# Side-chain substitutions in a minibinder against a Vibrio LprI-like protein

The target was a lysozyme inhibitor LprI-like N-terminal domain-containing protein from Vibrio, and the binder was a helical design of 92 residues.

Target sequence: MLKYLFFIGFIFSSSASASASASASASASASANASDECDYTLPLGSIVACYENKNEESDAVLNKSYNDLKKLVMGSPYDDETKGVYWSNIVKSQKNWIQMRDSQCLAKGVFFENGTDLQRIEIKKCLFLSTEIRVLYLNEEILFIKNLP

Starting binder sequence: SALEAVQFLNKLVLELYEAYPKSPVNSTAEQKKEVRELVDEILDAIEEAFAADEEERAELVEDIREEVLELIELLEENGLDVDEDVPEAVAN

The site had two parts: a loop running from target Y40 to P43 and into a helix at L44, and a region comprising loop residues F112 and E113 and helical L118, E122 and K125. The binder met both with helices 1 and 2. Every structure and binding outcome described here was computed, and none was measured. Each step altered the parent, meaning the best design so far.

## Step 1: E47→Q

Binder E47, in helix 2, hydrogen-bonded to the backbone of target L44. With E47→Q, the predicted affinity rose, and the variant became the parent.

Q47 kept the hydrogen bond and also packed against L44. A neutral amide probably cost less to bury beside a leucine than a charged carboxylate did.

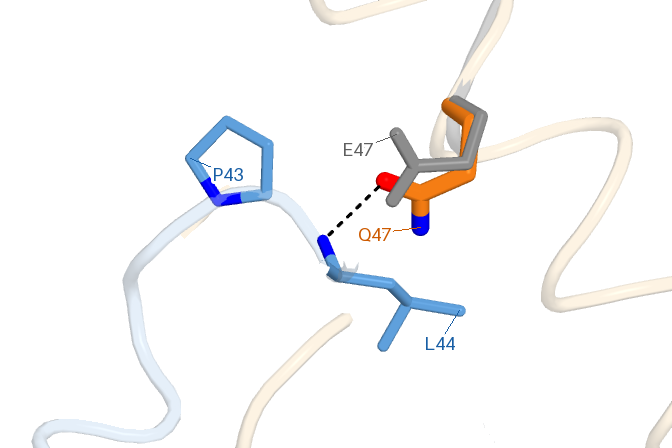
E47→Q beside target P43 and L44, with the old binder laid onto the new pose (old side chain gray, new one orange, target residues blue). The close-ups each come from a single predicted structure, whose polar contacts are dashed; the description keeps to bonds found in a majority of the models.

## Step 2: E18→Q + D83→S

Binder E18, in helix 1, packed against and hydrogen-bonded to target Y40, formed a salt bridge with K125 and lay near the like-charged E122. Binder D83, in a loop, had no lasting target contact. Between this pair and the parent, the predicted advantage in binding went to the parent.

The pose shifted, and S83 stayed out of contact. Q18 touched E122 and hydrogen-bonded to K125, but lost Y40 and the salt bridge. Those losses may have outweighed the relief of repulsion, although neither substitution was tested alone.

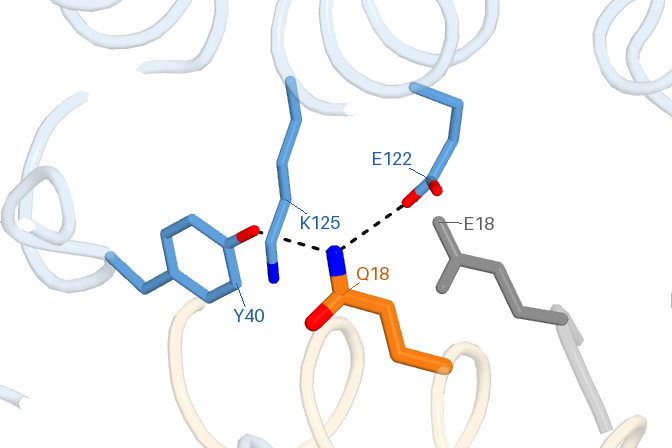
E18→Q with target Y40, E122 and K125.

## Step 3: L16→E

Binder L16 made no persistent contact with the target. The helix 1 substitution L16→E greatly weakened predicted binding and was discarded.

The variant could not be placed reliably, so contacts offered no explanation. The new charge may have disturbed the binder's own hydrophobic packing.

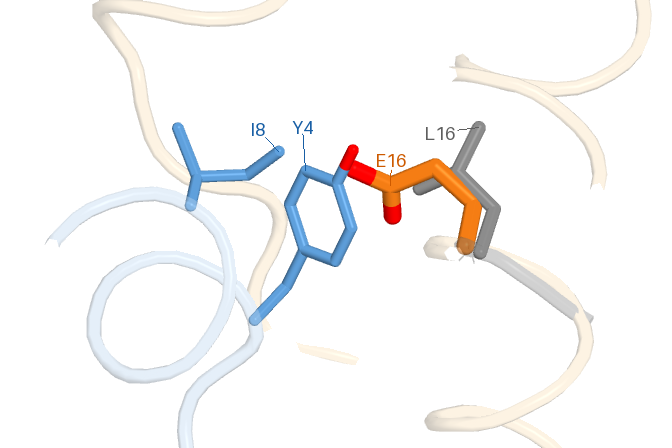
L16→E laid onto the parent's pose, with target Y4 and I8.

## Step 4: N10→F

Binder N10, in helix 1, hydrogen-bonded to the target backbone at Y40 and L42. With N10→F, the predicted affinity fell sharply, and N10 was retained.

No dependable pose emerged. A phenyl ring cannot replace an amide's hydrogen bonds, and its bulk may also have crowded the target loop.

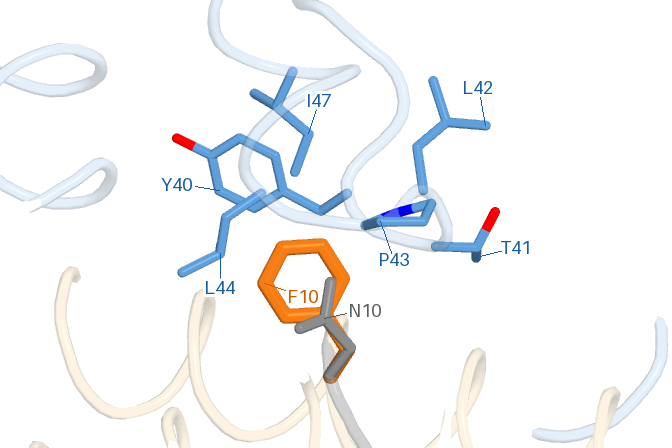
N10→F laid onto the parent's pose, with target Y40 through L44 and I47.

## Step 5: L14→S

Binder L14, in helix 1, rested against target Y40 and L44. When L14→S was set against the parent, the parent held a large advantage in predicted binding.

The binder's placement became uncertain. Small, polar serine probably left this hydrophobic patch uncovered.

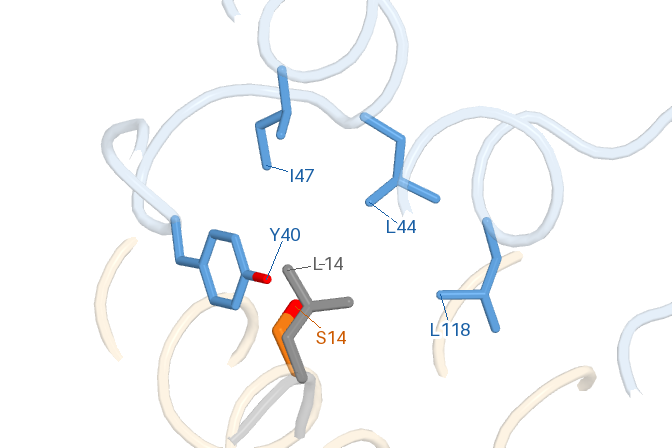
L14→S laid onto the parent's pose, with target Y40, L44, I47 and L118.

## Step 6: K11→Q + A19→I

Binder K11 packed against target Y40 and T41 and shared a main-chain hydrogen bond with Y40. A19, also in binder helix 1, had no regular target partner. Together, K11→Q + A19→I severely weakened predicted binding, and both were dropped.

The complex had no well-defined arrangement. Either lost lysine packing or added bulk at position 19 could have been responsible.

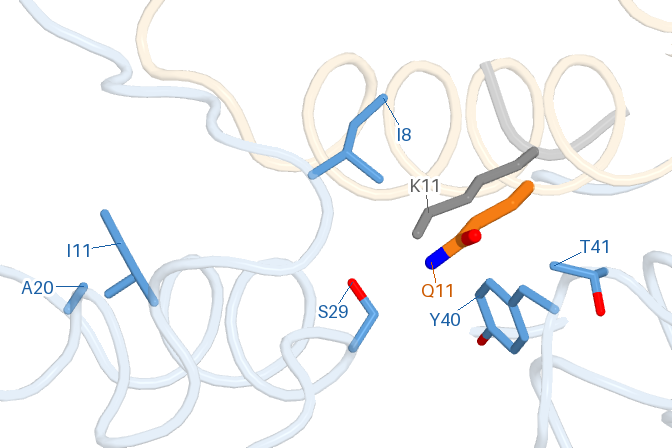
K11→Q with target residues including Y40 and T41.

## Step 7: L12→S

Binder L12, in helix 1, did not consistently touch the target. With L12→S, the predicted affinity stayed about where it was, so the parent stood.

S12 likewise found no partner. The main-chain bond between binder K11 and target Y40 disappeared, suggesting that it was dispensable.

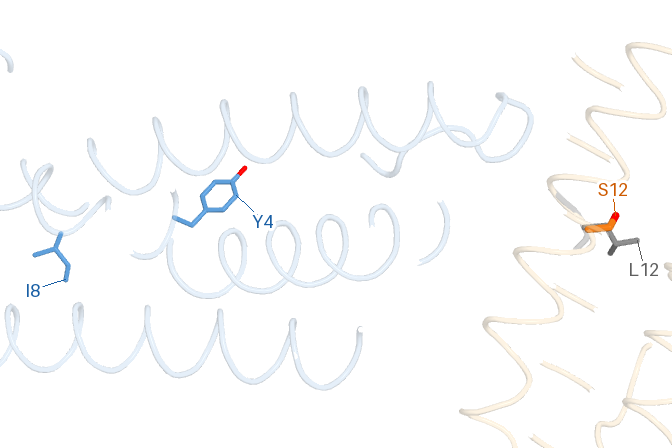
L12→S with target Y4 and I8.

## Step 8: F8→D

Binder F8, in helix 1, also lacked a stable target contact. F8→D against the parent was roughly a tie in predicted binding, and F8 stayed.

The pose moved, but D8 remained outside the interface, which may explain why so different a side chain was tolerated.

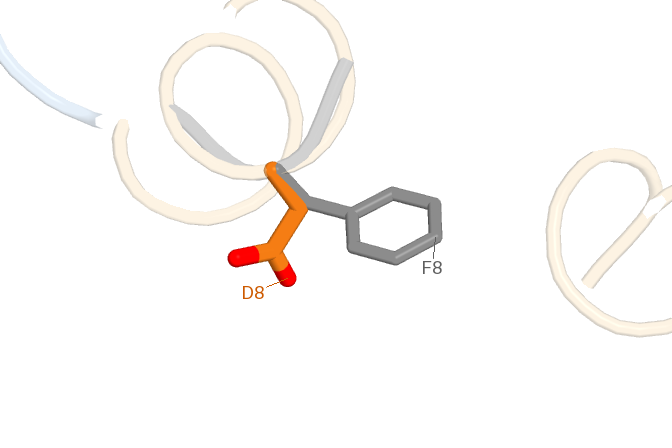
F8→D with the old binder laid onto the new pose and no target residue near enough to draw.

## Step 9: V86→L

Binder V86 had no sustained contact with the target. The helix 4 substitution V86→L left predicted binding essentially as it was and was not adopted.

Despite a shift in pose, L86 gained no contact. The binder apparently accommodated the slightly larger hydrophobic group.

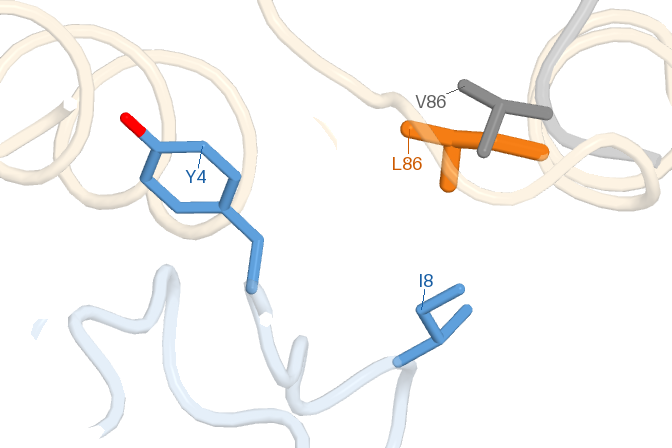
V86→L with target Y4 and I8.

## Step 10: L14→I

In the parent, binder L14 still lay against target Y40 and L44. With L14→I, the predicted affinity rose, and the substitution was carried forward.

In a shifted pose, I14 kept both partners and reached target L118, while binder Y17 gained a hydrogen bond to the backbone of target F111. Taken with the serine result, this suggested that position 14 needed hydrophobic bulk and that isoleucine's branching fitted the patch better.

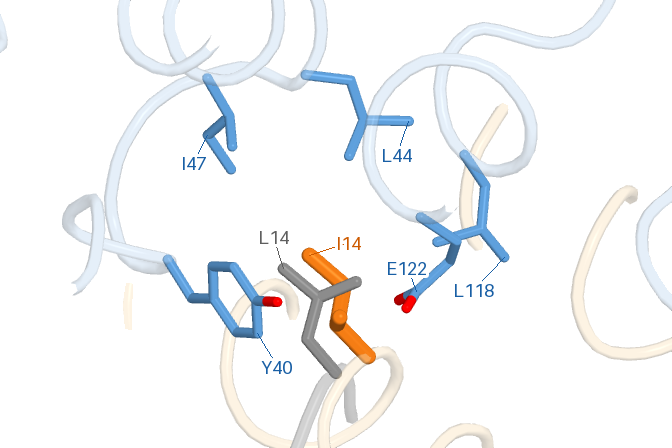
L14→I among target Y40, L44, I47, L118 and E122.

## Step 11: V39→A

Binder V39, in helix 2, only grazed target L118. V39→A and the parent came out about even in predicted binding, so the parent was kept.

A39 lost that contact, the pose moved, and binder K11 again lost its main-chain bond to target Y40. Neither interaction seemed to contribute much.

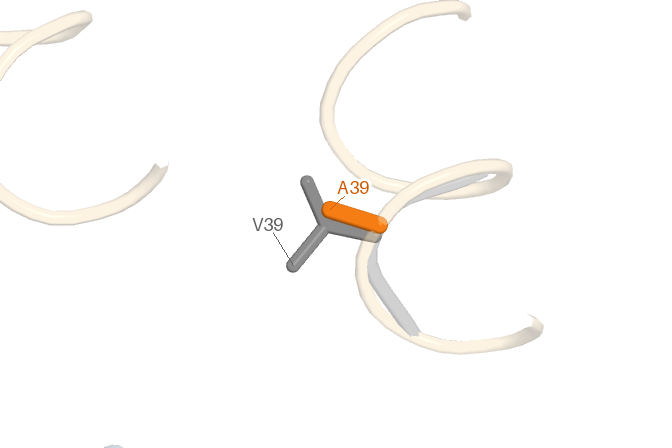
V39→A with the old binder laid onto the new pose and no target residue within drawing range.

## Step 12: K22→Q

Binder K22 had no lasting partner on the target. The helix 1 substitution K22→Q strengthened predicted binding and joined the parent.

Q22 had no such partner either, so the contacts did not explain the gain.

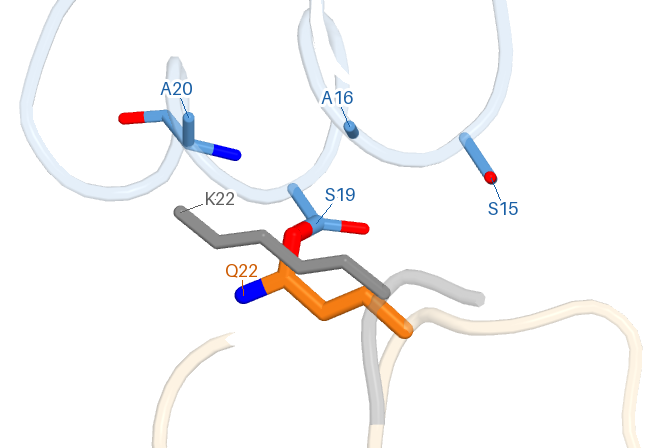
K22→Q with target S15, A16, S19 and A20, the old binder laid onto the new pose.

## Step 13: L43→W

Binder L43, in helix 2, sat against target L44 and L118. With L43→W, the predicted affinity fell steeply, and leucine was retained.

W43 kept only L44, and the pose shifted. Binder I14 lost target L118, while binder Y17 and Q47 lost their hydrogen bonds to the target backbone. The indole was probably too large for the space and displaced its neighbours.

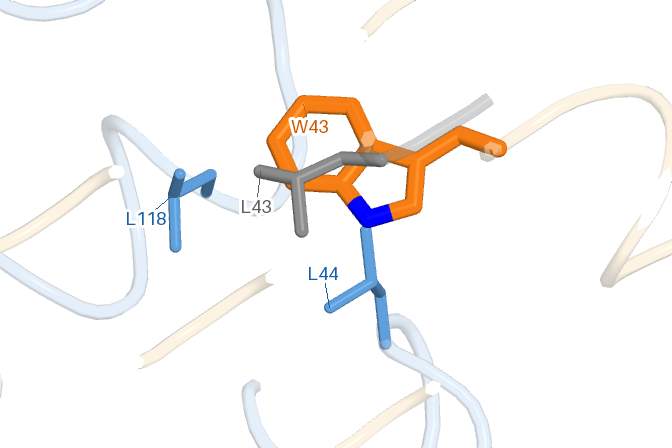
L43→W with target L44 and L118.

## Step 14: P21→L + R36→K

Binder P21, in helix 1, made no regular target contact. Binder R36, in helix 2, packed against target E113 and formed a salt bridge with it. Against the parent, the advantage in predicted binding went to the variant, and both substitutions were kept.

L21 packed against target F111 and F112. K36 gave up the salt bridge, but touched target F112 and E113 and hydrogen-bonded to the V110 backbone. In the shifted pose, the charge of binder D40 no longer lay close to that of E113. Covering the aromatic rings, adding a hydrogen bond and easing repulsion could all have helped, but the two substitutions' effects could not be separated.

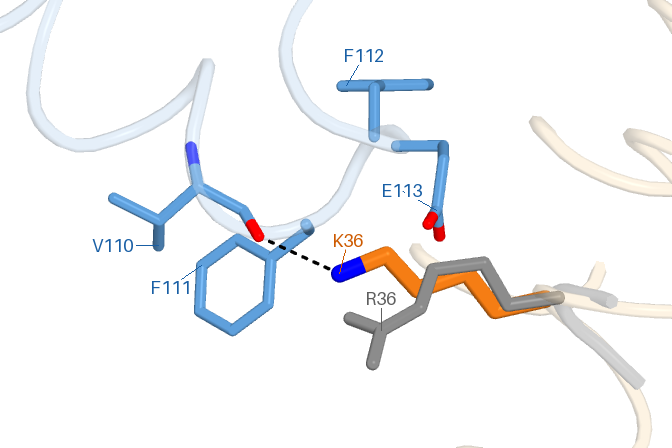
R36→K with target V110, F111, F112 and E113.

## Step 15: P24→D

Binder P24 did not steadily engage the target. The loop substitution P24→D greatly weakened predicted binding and was rejected.

D24 also made no contact, yet the pose changed. Binder Y17 lost its bond to target F111, and binder E18 lost its Y40 packing and K125 salt bridge. Target E113 gained a salt bridge with binder K36 but again lay near binder D40. Proline's rigidity may have helped keep the two helices aligned.

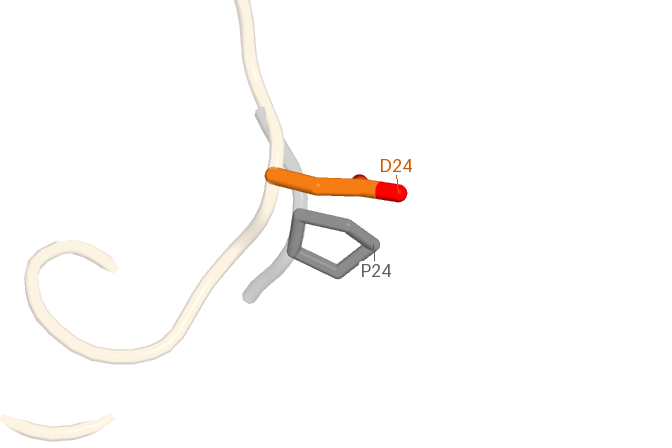
P24→D, with no target residue close enough to draw.

## What the predictions favored

The best design carried L14→I + P21→L + K22→Q + R36→K + E47→Q. It was predicted to bind far better than the starting design, with a confidently modelled interface.

Final binder sequence: SALEAVQFLNKLVIELYEAYLQSPVNSTAEQKKEVKELVDEILDAIQEAFAADEEERAELVEDIREEVLELIELLEENGLDVDEDVPEAVAN

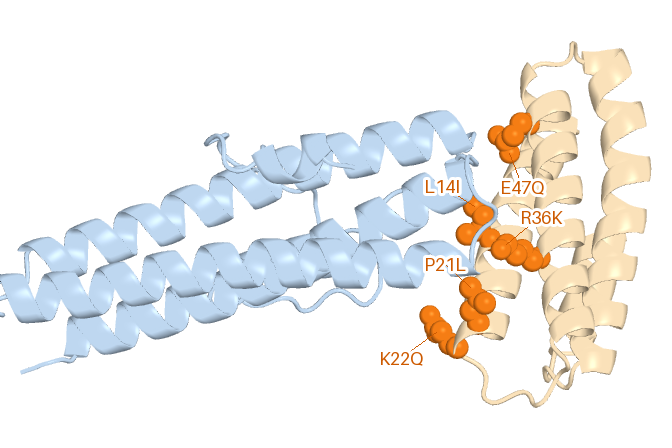
The final complex, with the target pale blue, the binder pale orange and side chains that differ from the start as orange spheres.

The predictions favored medium-sized aliphatic side chains over target L44 and L118, supplied by binder I14 and L43. Around them, they favored amides bonded to the target backbone at binder positions 10 and 47. Binder Y17 met target F111 and F112, while binder Q7, K11, E15 and F50 lined the target's Y40–P43 loop. On the evidence of paired substitutions only, they also favored keeping binder E18 opposite target K125 and placing binder L21 and K36 against target V110–E113.

They disfavored an aromatic ring at binder position 10, a small polar residue at 14 and an oversized one at 43. Outside the main interface, binder positions 8, 12, 39 and 86 tolerated the substitutions tried, whereas the predictions preferred glutamine at 22 and strongly favored L16 and P24 over acidic replacements.